# Side-chain edits in a minibinder against a PaaI family thioesterase

The target was a PaaI family thioesterase from *Massilicoli timonensis*.

Target sequence: MNTEQIMERINSSPYLKENHLQVEMMQEKEAIASIIIDDNILNPHGYAHGGAIYSVADLAAGAACCYGGRSVVTLNGSINYIKAGSGFKLLAHAEVISKGGHTAVIGVRITNEKEILIAQATFTMYFVDQDRYDVKR

Starting minibinder: HRRRIRRLARELYAEIYTAAVVNRYVKKKPKISKDDRELIDQAFKLVESAAEGSDDAVDDAEDLYKQFVKVKGKDNPLTQRVKDLFDELQQ

Folding the sequences together gives this model.
């Protein structure tokens, strides 16, 4: 599968569609994912829920590892919420910091459309068997 | 409806910004291009006039459409969405 096909398959998944999450770009050592800030993901104060911010960060981190068709799962994610999740859309930009044979460490910055830094995260991703990724139930 | 117009303007602005960011990284540029920045700035101007319910929103949408045609061409999907919003504002 080429990059566009991988992105289309990821973006078609039910969790992403239901929550308006999307991979916007995938390249060898980086990715961008987005989430629309609509009413269904607001916290009681009217800002993007911390869980939604984590979701777009995790998506971006995983996408940054999927270039070339490899499959990953998240081992660990740590996030710092810097400012309230204001705006209409969040972008998560993920970059590979370090990559081993079985794991990768990913840095993620989350901003809104006004370029305000909302959160910053670090993820450890684990590479899994590609056959598991391709086996669809 | 004015609430619908406000929502569409905000959504379009966010998509224009997203496309500019993606374009920067795909083309491996150190920053958003001057052309894309101008589109973002004009789209934000439309968000502001739409939020105020101002008659300026029609002119702002027309200006944005003309800039999109010039920079991205008529067939670009975002150009089409700007056209749709401009047409709706004239209804």
């Amino acid at each position: 599968m080429n990059t566009e096909q991988i992105m289309e398959r990821i973006n078609s998944s039910p969790y992403l569609k239901e929550n308006h999450l999307q991979v916007e770009m995938m390249q060898e050592k980086e990715a961008i994912a987005s989430i629309i800030i609509d009413d269904n993901i607001l916290n009681p104060h009217g800002y993007a829920h911390g869980g939604a911010i984590y979701s777009v960060a995790d998506l971006a981190a995983g996408a940054a590892c999927c270039y070339g068709g490899r499959s990953v799962v998240t081992l660990n994610g740590s996030i710092n919420y810097i400012k309230a999740g204001s705006g209409f859309k969040l972008l998560a930009h993920a970059e590979v910091i370090s990559k081993g044979g079985h794991t990768a460490v990913i840095g993620v910055r989350i901003t809104n459309e006004k370029e305000i830094l909302i959160a910053q995260a670090t993820f450890t991703m684990y590479f899994v068997d590609q056959d598991r990724y391709d086996v669809k139930r | 409806h004015r609430r619908r117009i406000r929502r569409l303007a905000r959504e379009l602005y966010a998509e224009i910004y997203t496309a500019a960011v993606v374009n920067r990284y795909v083309k491996k540029k150190p920053k958003i291009s001057k052309d894309d920045r101008e589109l973002i700035d004009q789209a934000f101007k439309l968000v502001e006039s739409a939020a105020e319910g101002s008659d300026d929103a029609v002119d702002d949408a027309e200006d944005l459409y003309k800039q999109f045609v010039k920079v991205k061409g008529k067939d670009n999907p975002l150009t089409q969405r700007v056209k749709d919003l401009f047409d709706e504002l004239q209804q």

All structures were computer models, and all binding effects were predicted from them rather than measured.

## Helix 1 and the target's strands

The first mutant was R10K+A14L+V22S, in the binder's helix 1. Arg10 had packed on target Phe88 and Ala14 on target Lys89, while Val22 grazed target Glu24, Met25 and Ile32. Relative to the parent sequence, the edits were likely very detrimental to binding. No reliable complex emerged, and the cause could not be assigned to one edit.

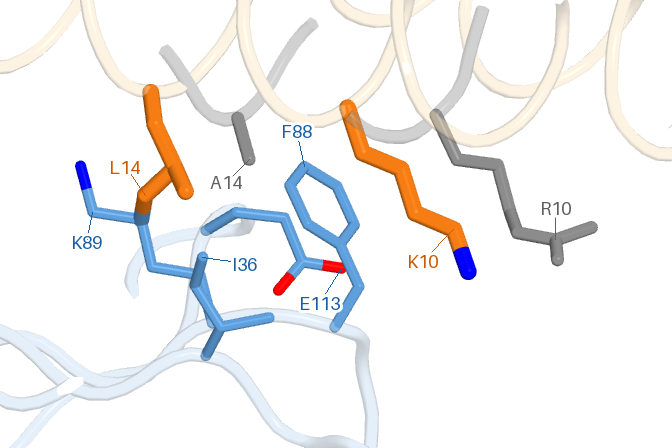
A14L and R10K near target Phe88 and Lys89, with old side chains gray, new ones orange and target residues blue. Throughout, dashed lines are the polar contacts of just the one model drawn; only those that persist from model to model count as bonds in the text.

In E11R+E15D+Y25R, the binder's Glu11 had lacked a steady contact, Glu15 had formed a salt bridge with target Lys89, and Tyr25 had rested on target Met25, Ile32 and His93. Predicted affinity improved, and this mutant became the parent sequence. Arg11 reached target Ile36, Asp15 kept the bridge, and Arg25 traded His93 for a salt bridge with target Glu30. Binder Tyr17 also gained a hydrogen bond to target Glu115. Better charge complementarity plausibly contributed.

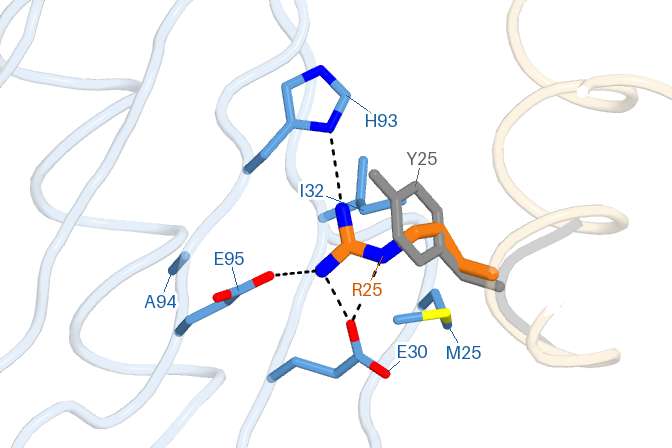
Y25R beside target Met25, Glu30, Ile32 and His93.

V22P+I32S replaced a valine that now packed on target Met25 and the binder's own Ile32, a loop residue brushing target Glu115. As a result, much of the predicted affinity was lost. The complex could not be modelled with confidence, perhaps because proline, lacking a backbone amide hydrogen, disrupted helix 1.

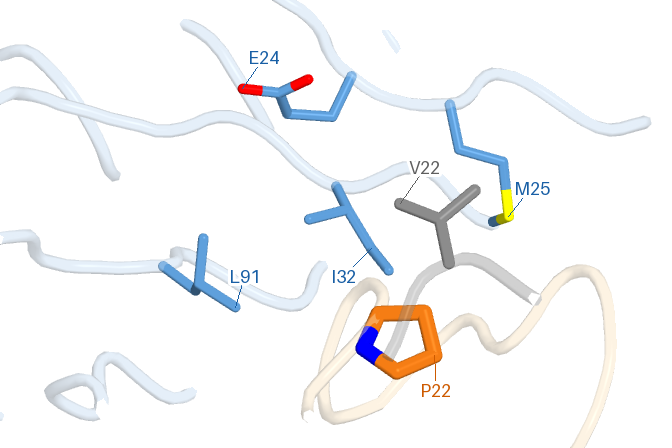
V22P, overlaid on the parent's pose, near target Glu24, Met25, Ile32 and Leu91.

Y17I+R25Q changed the tyrosine lying on target Leu91, Glu113 and Glu115 and the arginine paired with target Glu30. This variant was predicted to be a much weaker binder. Ile17 touched only Glu113, Gln25 reduced the salt bridge to a hydrogen bond, and binder Arg24 replaced Arg37 as the partner of Glu115. Weaker polar pairing at both positions may have been responsible.

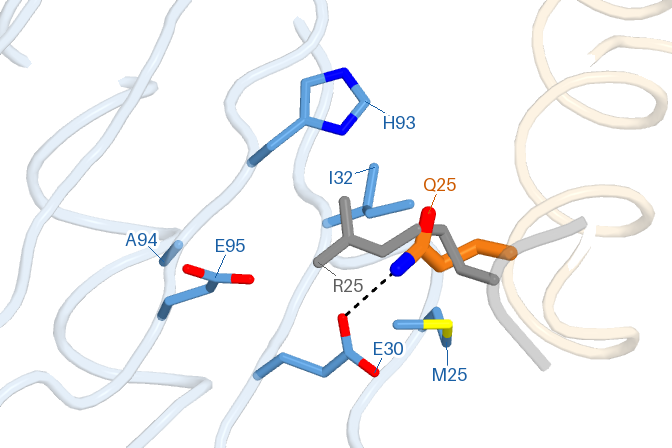
R25Q beside target Met25, Glu30 and Ile32.

## Position 14 and target Lys89

A14S added a hydroxyl to the alanine packed against target Lys89. The edit was likely about neutral for binding and was not retained. Ser14 kept that contact, apparently being small enough to fit. In helix 2, binder Phe44 and Val47 reached target Lys114 and Phe88, respectively, while binder Thr18 left target Leu91.

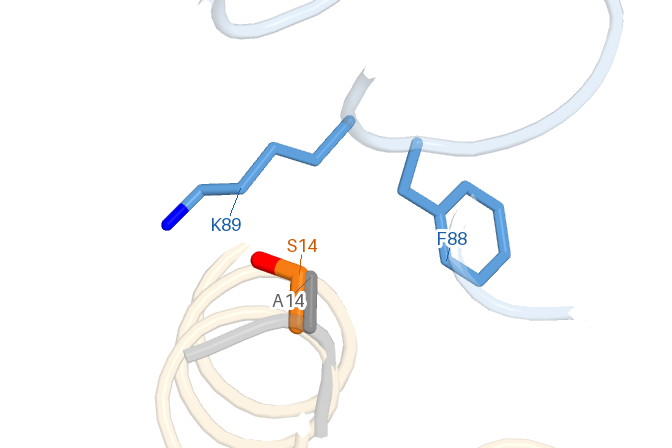
A14S beside target Phe88 and Lys89.

A14R placed a long, charged side chain against the same lysine. Predicted affinity was severely compromised, and no dependable binding mode was found. Arginine probably crowded the site, and its positive charge may have repelled the lysine.

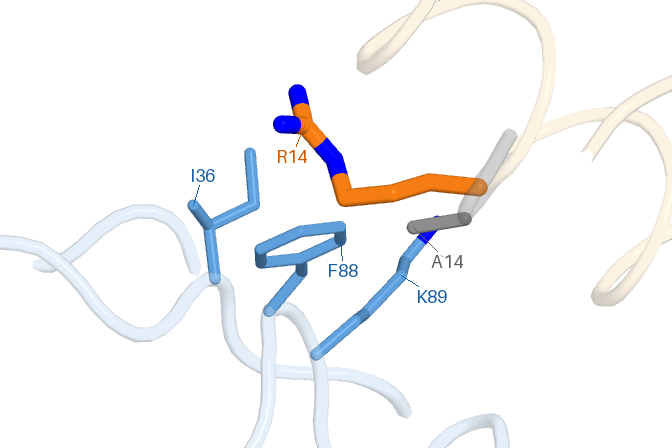
A14R near target Ile36, Phe88 and Lys89.

## The edges and middle of the helix 1 face

R11I+V26S altered the binder's contacts with target Ile36 and Met25, respectively. With these edits, some predicted affinity was lost. Ile11 found no steady partner, and Ser26 only skimmed target Met25 and Gln27. Binder Tyr17 and Lys28 lost their hydrogen bonds, although Val47 gained target Phe88. Shorter side chains seemed to cover these edges less well.

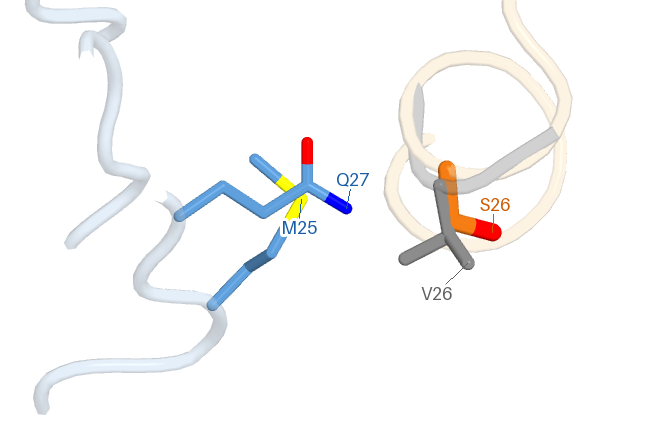
V26S beside target Met25 and Gln27.

R7F+K28I replaced the binder's Arg7, which had no steady contact, and its loop residue Lys28, which hydrogen-bonded to target Gln27 and paired with target Glu30. The mutant was expected to bind far more weakly than the parent sequence, and its placement was uncertain. Isoleucine could make neither polar interaction, though an exposed phenylalanine may also have mattered.

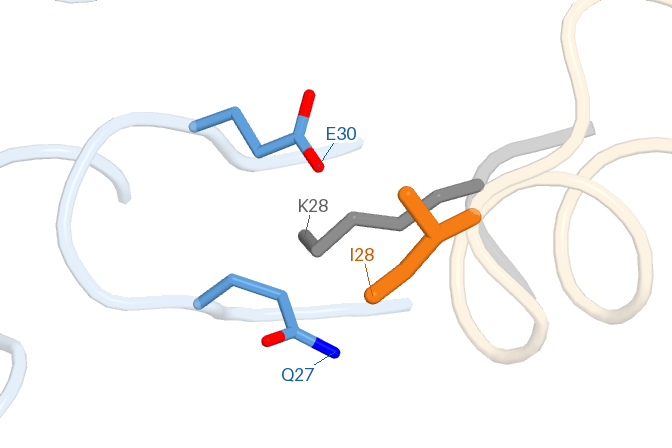
K28I near target Gln27 and Glu30.

In Y13K+T18L, the original tyrosine had packed on target Phe88 and Glu113, and the threonine had touched target Glu24 and Leu91 while hydrogen-bonding to target Lys89. The pair was likely highly detrimental to binding, yielding no credible complex. Losing the aromatic ring, the hydroxyl of Thr18 or both could explain this.

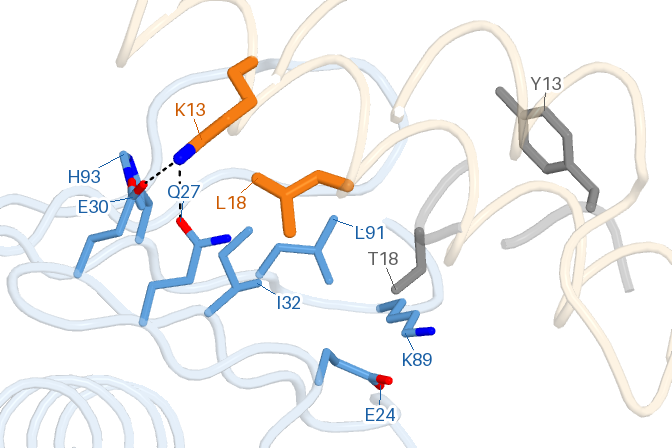
T18L and Y13K with target residues including Glu24, Lys89 and Leu91.

A14G+V22E+R25K changed the residues facing target Lys89, Met25 and Glu30, respectively. Computed affinity was heavily compromised, and the binder could not be placed reliably. Glycine may have loosened the helix, or glutamate may have been unwelcome between the hydrophobic Met25 and the acidic Glu24 of the target.

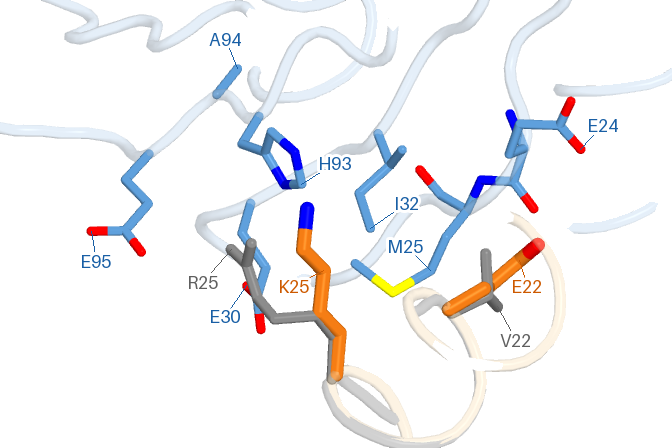
R25K and V22E, overlaid on the parent's pose, near target Glu24, Met25, Glu30 and Ile32.

R11N+V21H replaced the arginine on target Ile36 and the valine on target Leu91. Predicted affinity fell sharply as a result. Asn11 made no lasting contact, and His21 left Leu91, merely grazing target Ile32, His93 and Glu115. Binder Tyr17 lost its hydrogen bond, while Arg25 gained His93. A polar ring probably suited the leucine less well than valine had.

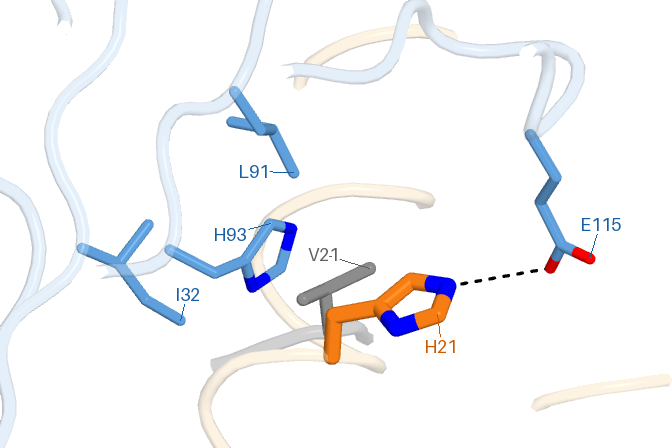
V21H near target Ile32, Leu91, His93 and Glu115.

R10Q+V26L altered the residues packed on target Phe88 and Met25, respectively. This variant was predicted to be a stronger binder and became the parent sequence. Gln10 stayed on Phe88, and Leu26 covered both Met25 and target Gln27, although binder Lys28 lost its hydrogen bond to the latter. Leucine's longer reach may have helped, as might removing a positive charge near target Lys89.

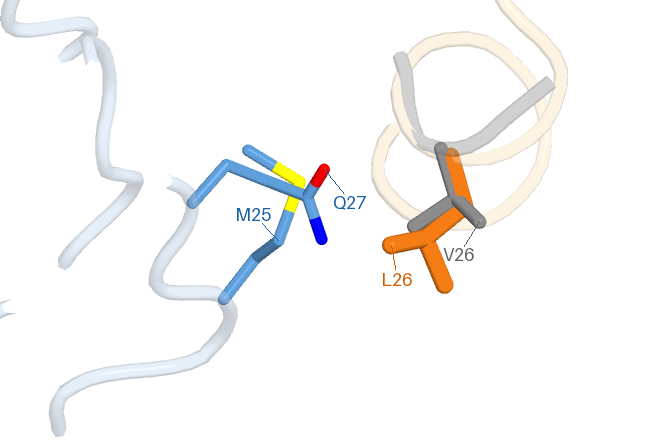
V26L beside target Met25 and Gln27.

## Around target Glu113 and Glu115

Y17H shrank a ring that, in this parent sequence, packed on target Leu91, Glu113 and Glu115 without a hydrogen bond. The edit was likely beneficial for binding and was carried forward. His17 gave up Leu91, kept Glu113 and hydrogen-bonded to Glu115. A compact hydrogen-bond donor appeared to suit this acidic loop better than broader packing did.

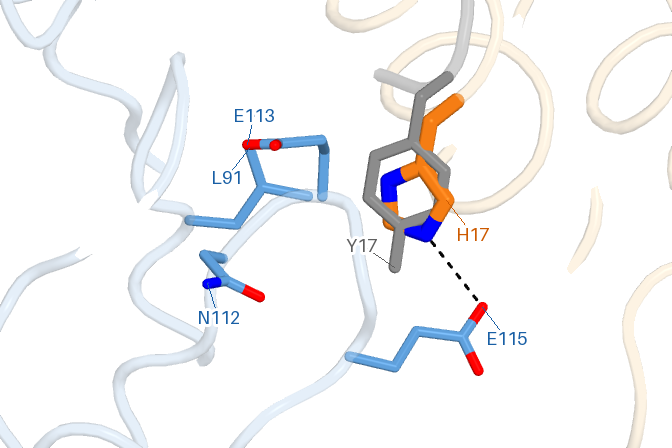
Y17H near target Leu91, Glu113 and Glu115.

R11E+H17F replaced that histidine together with binder Arg11, which by then formed a salt bridge with target Asp38. Predicted affinity was greatly compromised. Glu11 had no steady partner, and Phe17 recovered the tyrosine's packing but could not hydrogen-bond. The loss of both polar links to acidic residues was a plausible cause.

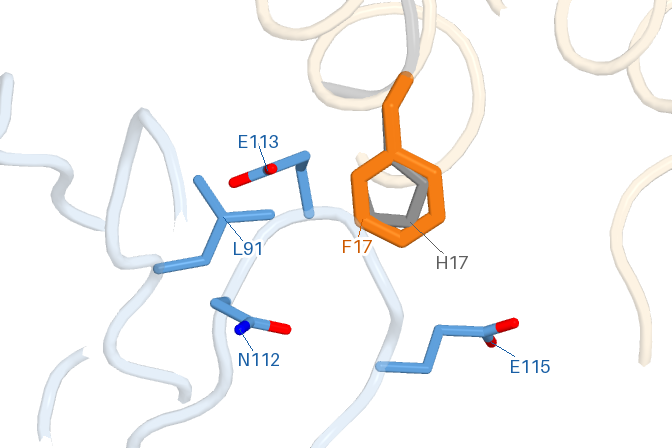
H17F near target Leu91, Glu113 and Glu115.

## Helix 2 and its neighbours on helix 1

A14L+V21I+V47L enlarged the residues on target Lys89, Leu91 and Phe88, respectively. As a result, affinity was predicted to decline. Leu14 spread onto target Phe88 and Glu113, and Ile21 kept Leu91, but binder Tyr13 and Leu47 both lost Phe88. Leu14 may have displaced them, a cost not offset by new contacts from binder Arg25 and Lys28.

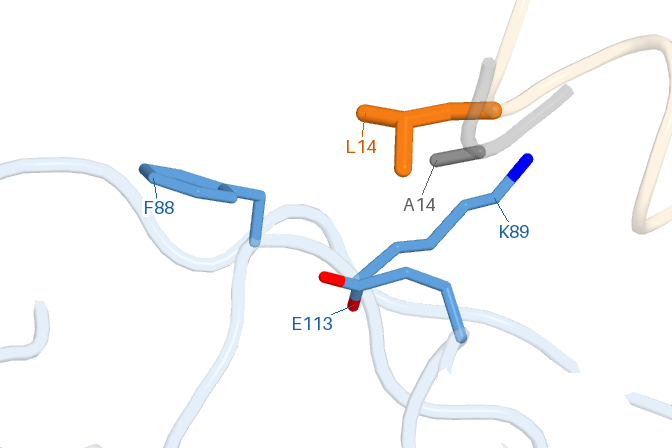
A14L beside target Phe88, Lys89 and Glu113.

Q10N+A14R+F44H changed the residues on target Phe88 and Lys89, along with a helix 2 phenylalanine that scarcely reached target Lys114. The mutant was modelled as a far weaker binder, without a trustworthy pose. Arg14 was the likeliest cause, having had the same effect alone.

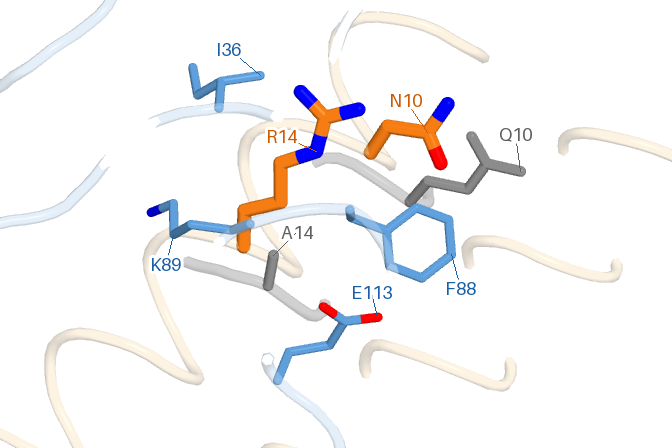
A14R and Q10N near target Ile36, Phe88, Lys89 and Glu113.

H17G+L26S+V47A trimmed the histidine bonded to target Glu115, the leucine on target Met25 and Gln27, and the valine on target Phe88. These edits were likely very harmful to binding, and no convincing complex formed. Too much contact surface was presumably removed at once.

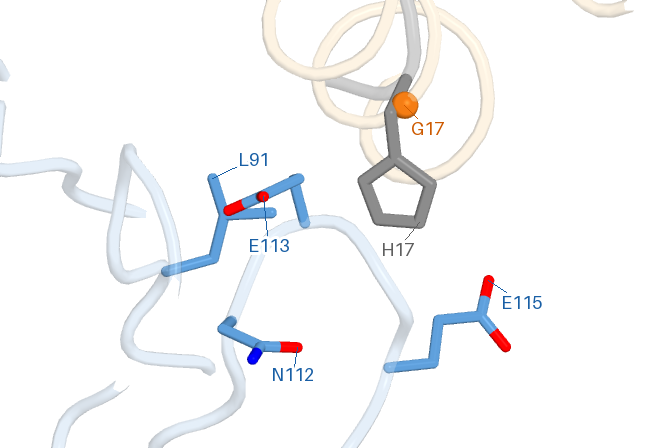
H17G near target Leu91, Glu113 and Glu115.

D41N neutralized a helix 2 aspartate that had no steady contact with the target. Predicted affinity was essentially unaltered, and the parent sequence was kept. Asn41 made no steady contact either, consistent with a position outside the interface.

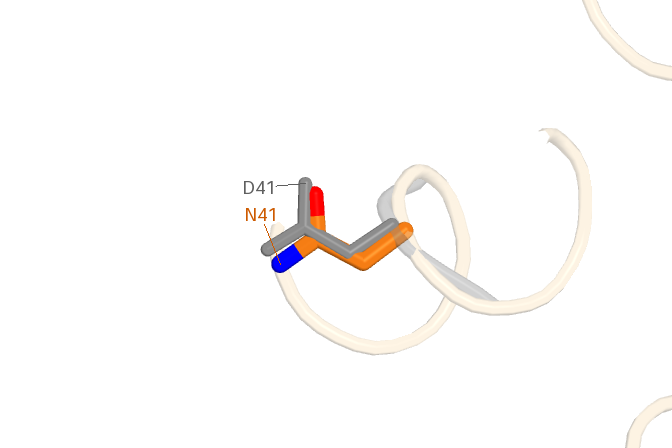
D41N, with no target residue close enough to be drawn.

A14F put an aromatic ring in place of the alanine on target Lys89. A large share of the predicted affinity was lost. Phe14 still touched the lysine, and binder Arg25 gained a salt bridge with target Glu95, but binder Tyr13 and Val47 both left target Phe88. The ring probably wedged this region apart.

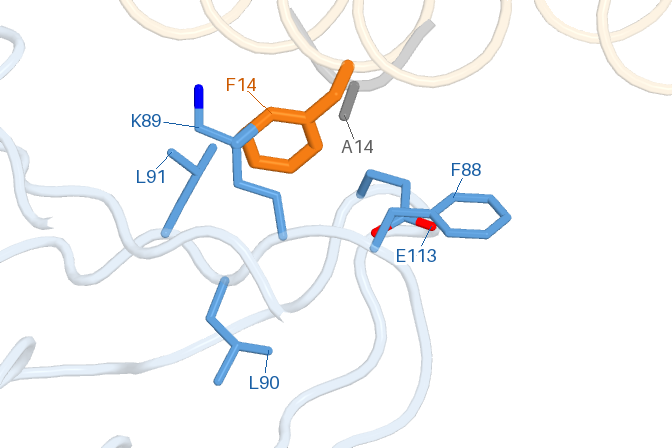
A14F near target Phe88, Lys89, Leu91 and Glu113.

## The interface as a whole

The best design carried R10Q+E11R+E15D+Y17H+Y25R+V26L. Its interface was modelled confidently, and it was predicted to bind far better than the starting minibinder.

Best sequence: HRRRIRRLAQRLYADIHTAAVVNRRLKKKPKISKDDRELIDQAFKLVESAAEGSDDAVDDAEDLYKQFVKVKGKDNPLTQRVKDLFDELQQ

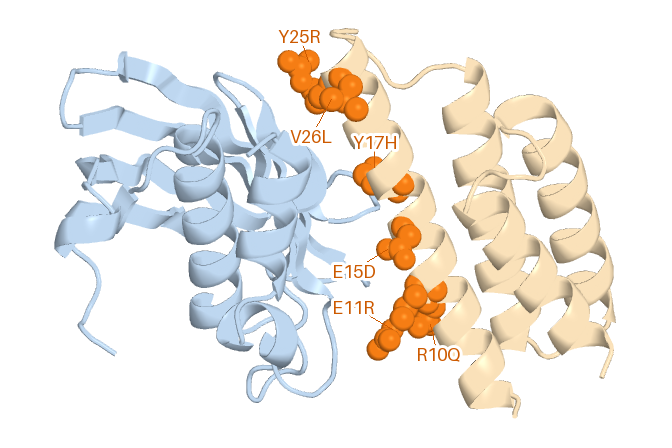
The final complex, with the target pale blue, the binder pale orange and side chains that differ from the start as orange spheres.

The predictions favored an interface carried by helix 1, with a small residue at binder position 14 and a polar ring at 17. Alanine or serine fitted against target Lys89, whereas arginine and phenylalanine did not, and histidine served target Glu113 and Glu115 better than tyrosine.

Other preferences were less certain, because they came from combined edits or unchanged contacts. The favored design placed compact aliphatic residues at 21 and 22 on target Leu91 and Met25, and leucine at 26 across target Met25 and Gln27. Binder Gln10, Tyr13 and Val47 surrounded target Phe88, while Thr18 hydrogen-bonded to target Lys89. Binder Arg11, Asp15, Arg25 and Arg37 met opposite charges on target Asp38, Lys89, Glu30 and Glu115, respectively. The predictions argued against bulk at 14, proline or glycine within helix 1, polar replacements for the aliphatic contacts, and the removal of partners for the target's acidic residues.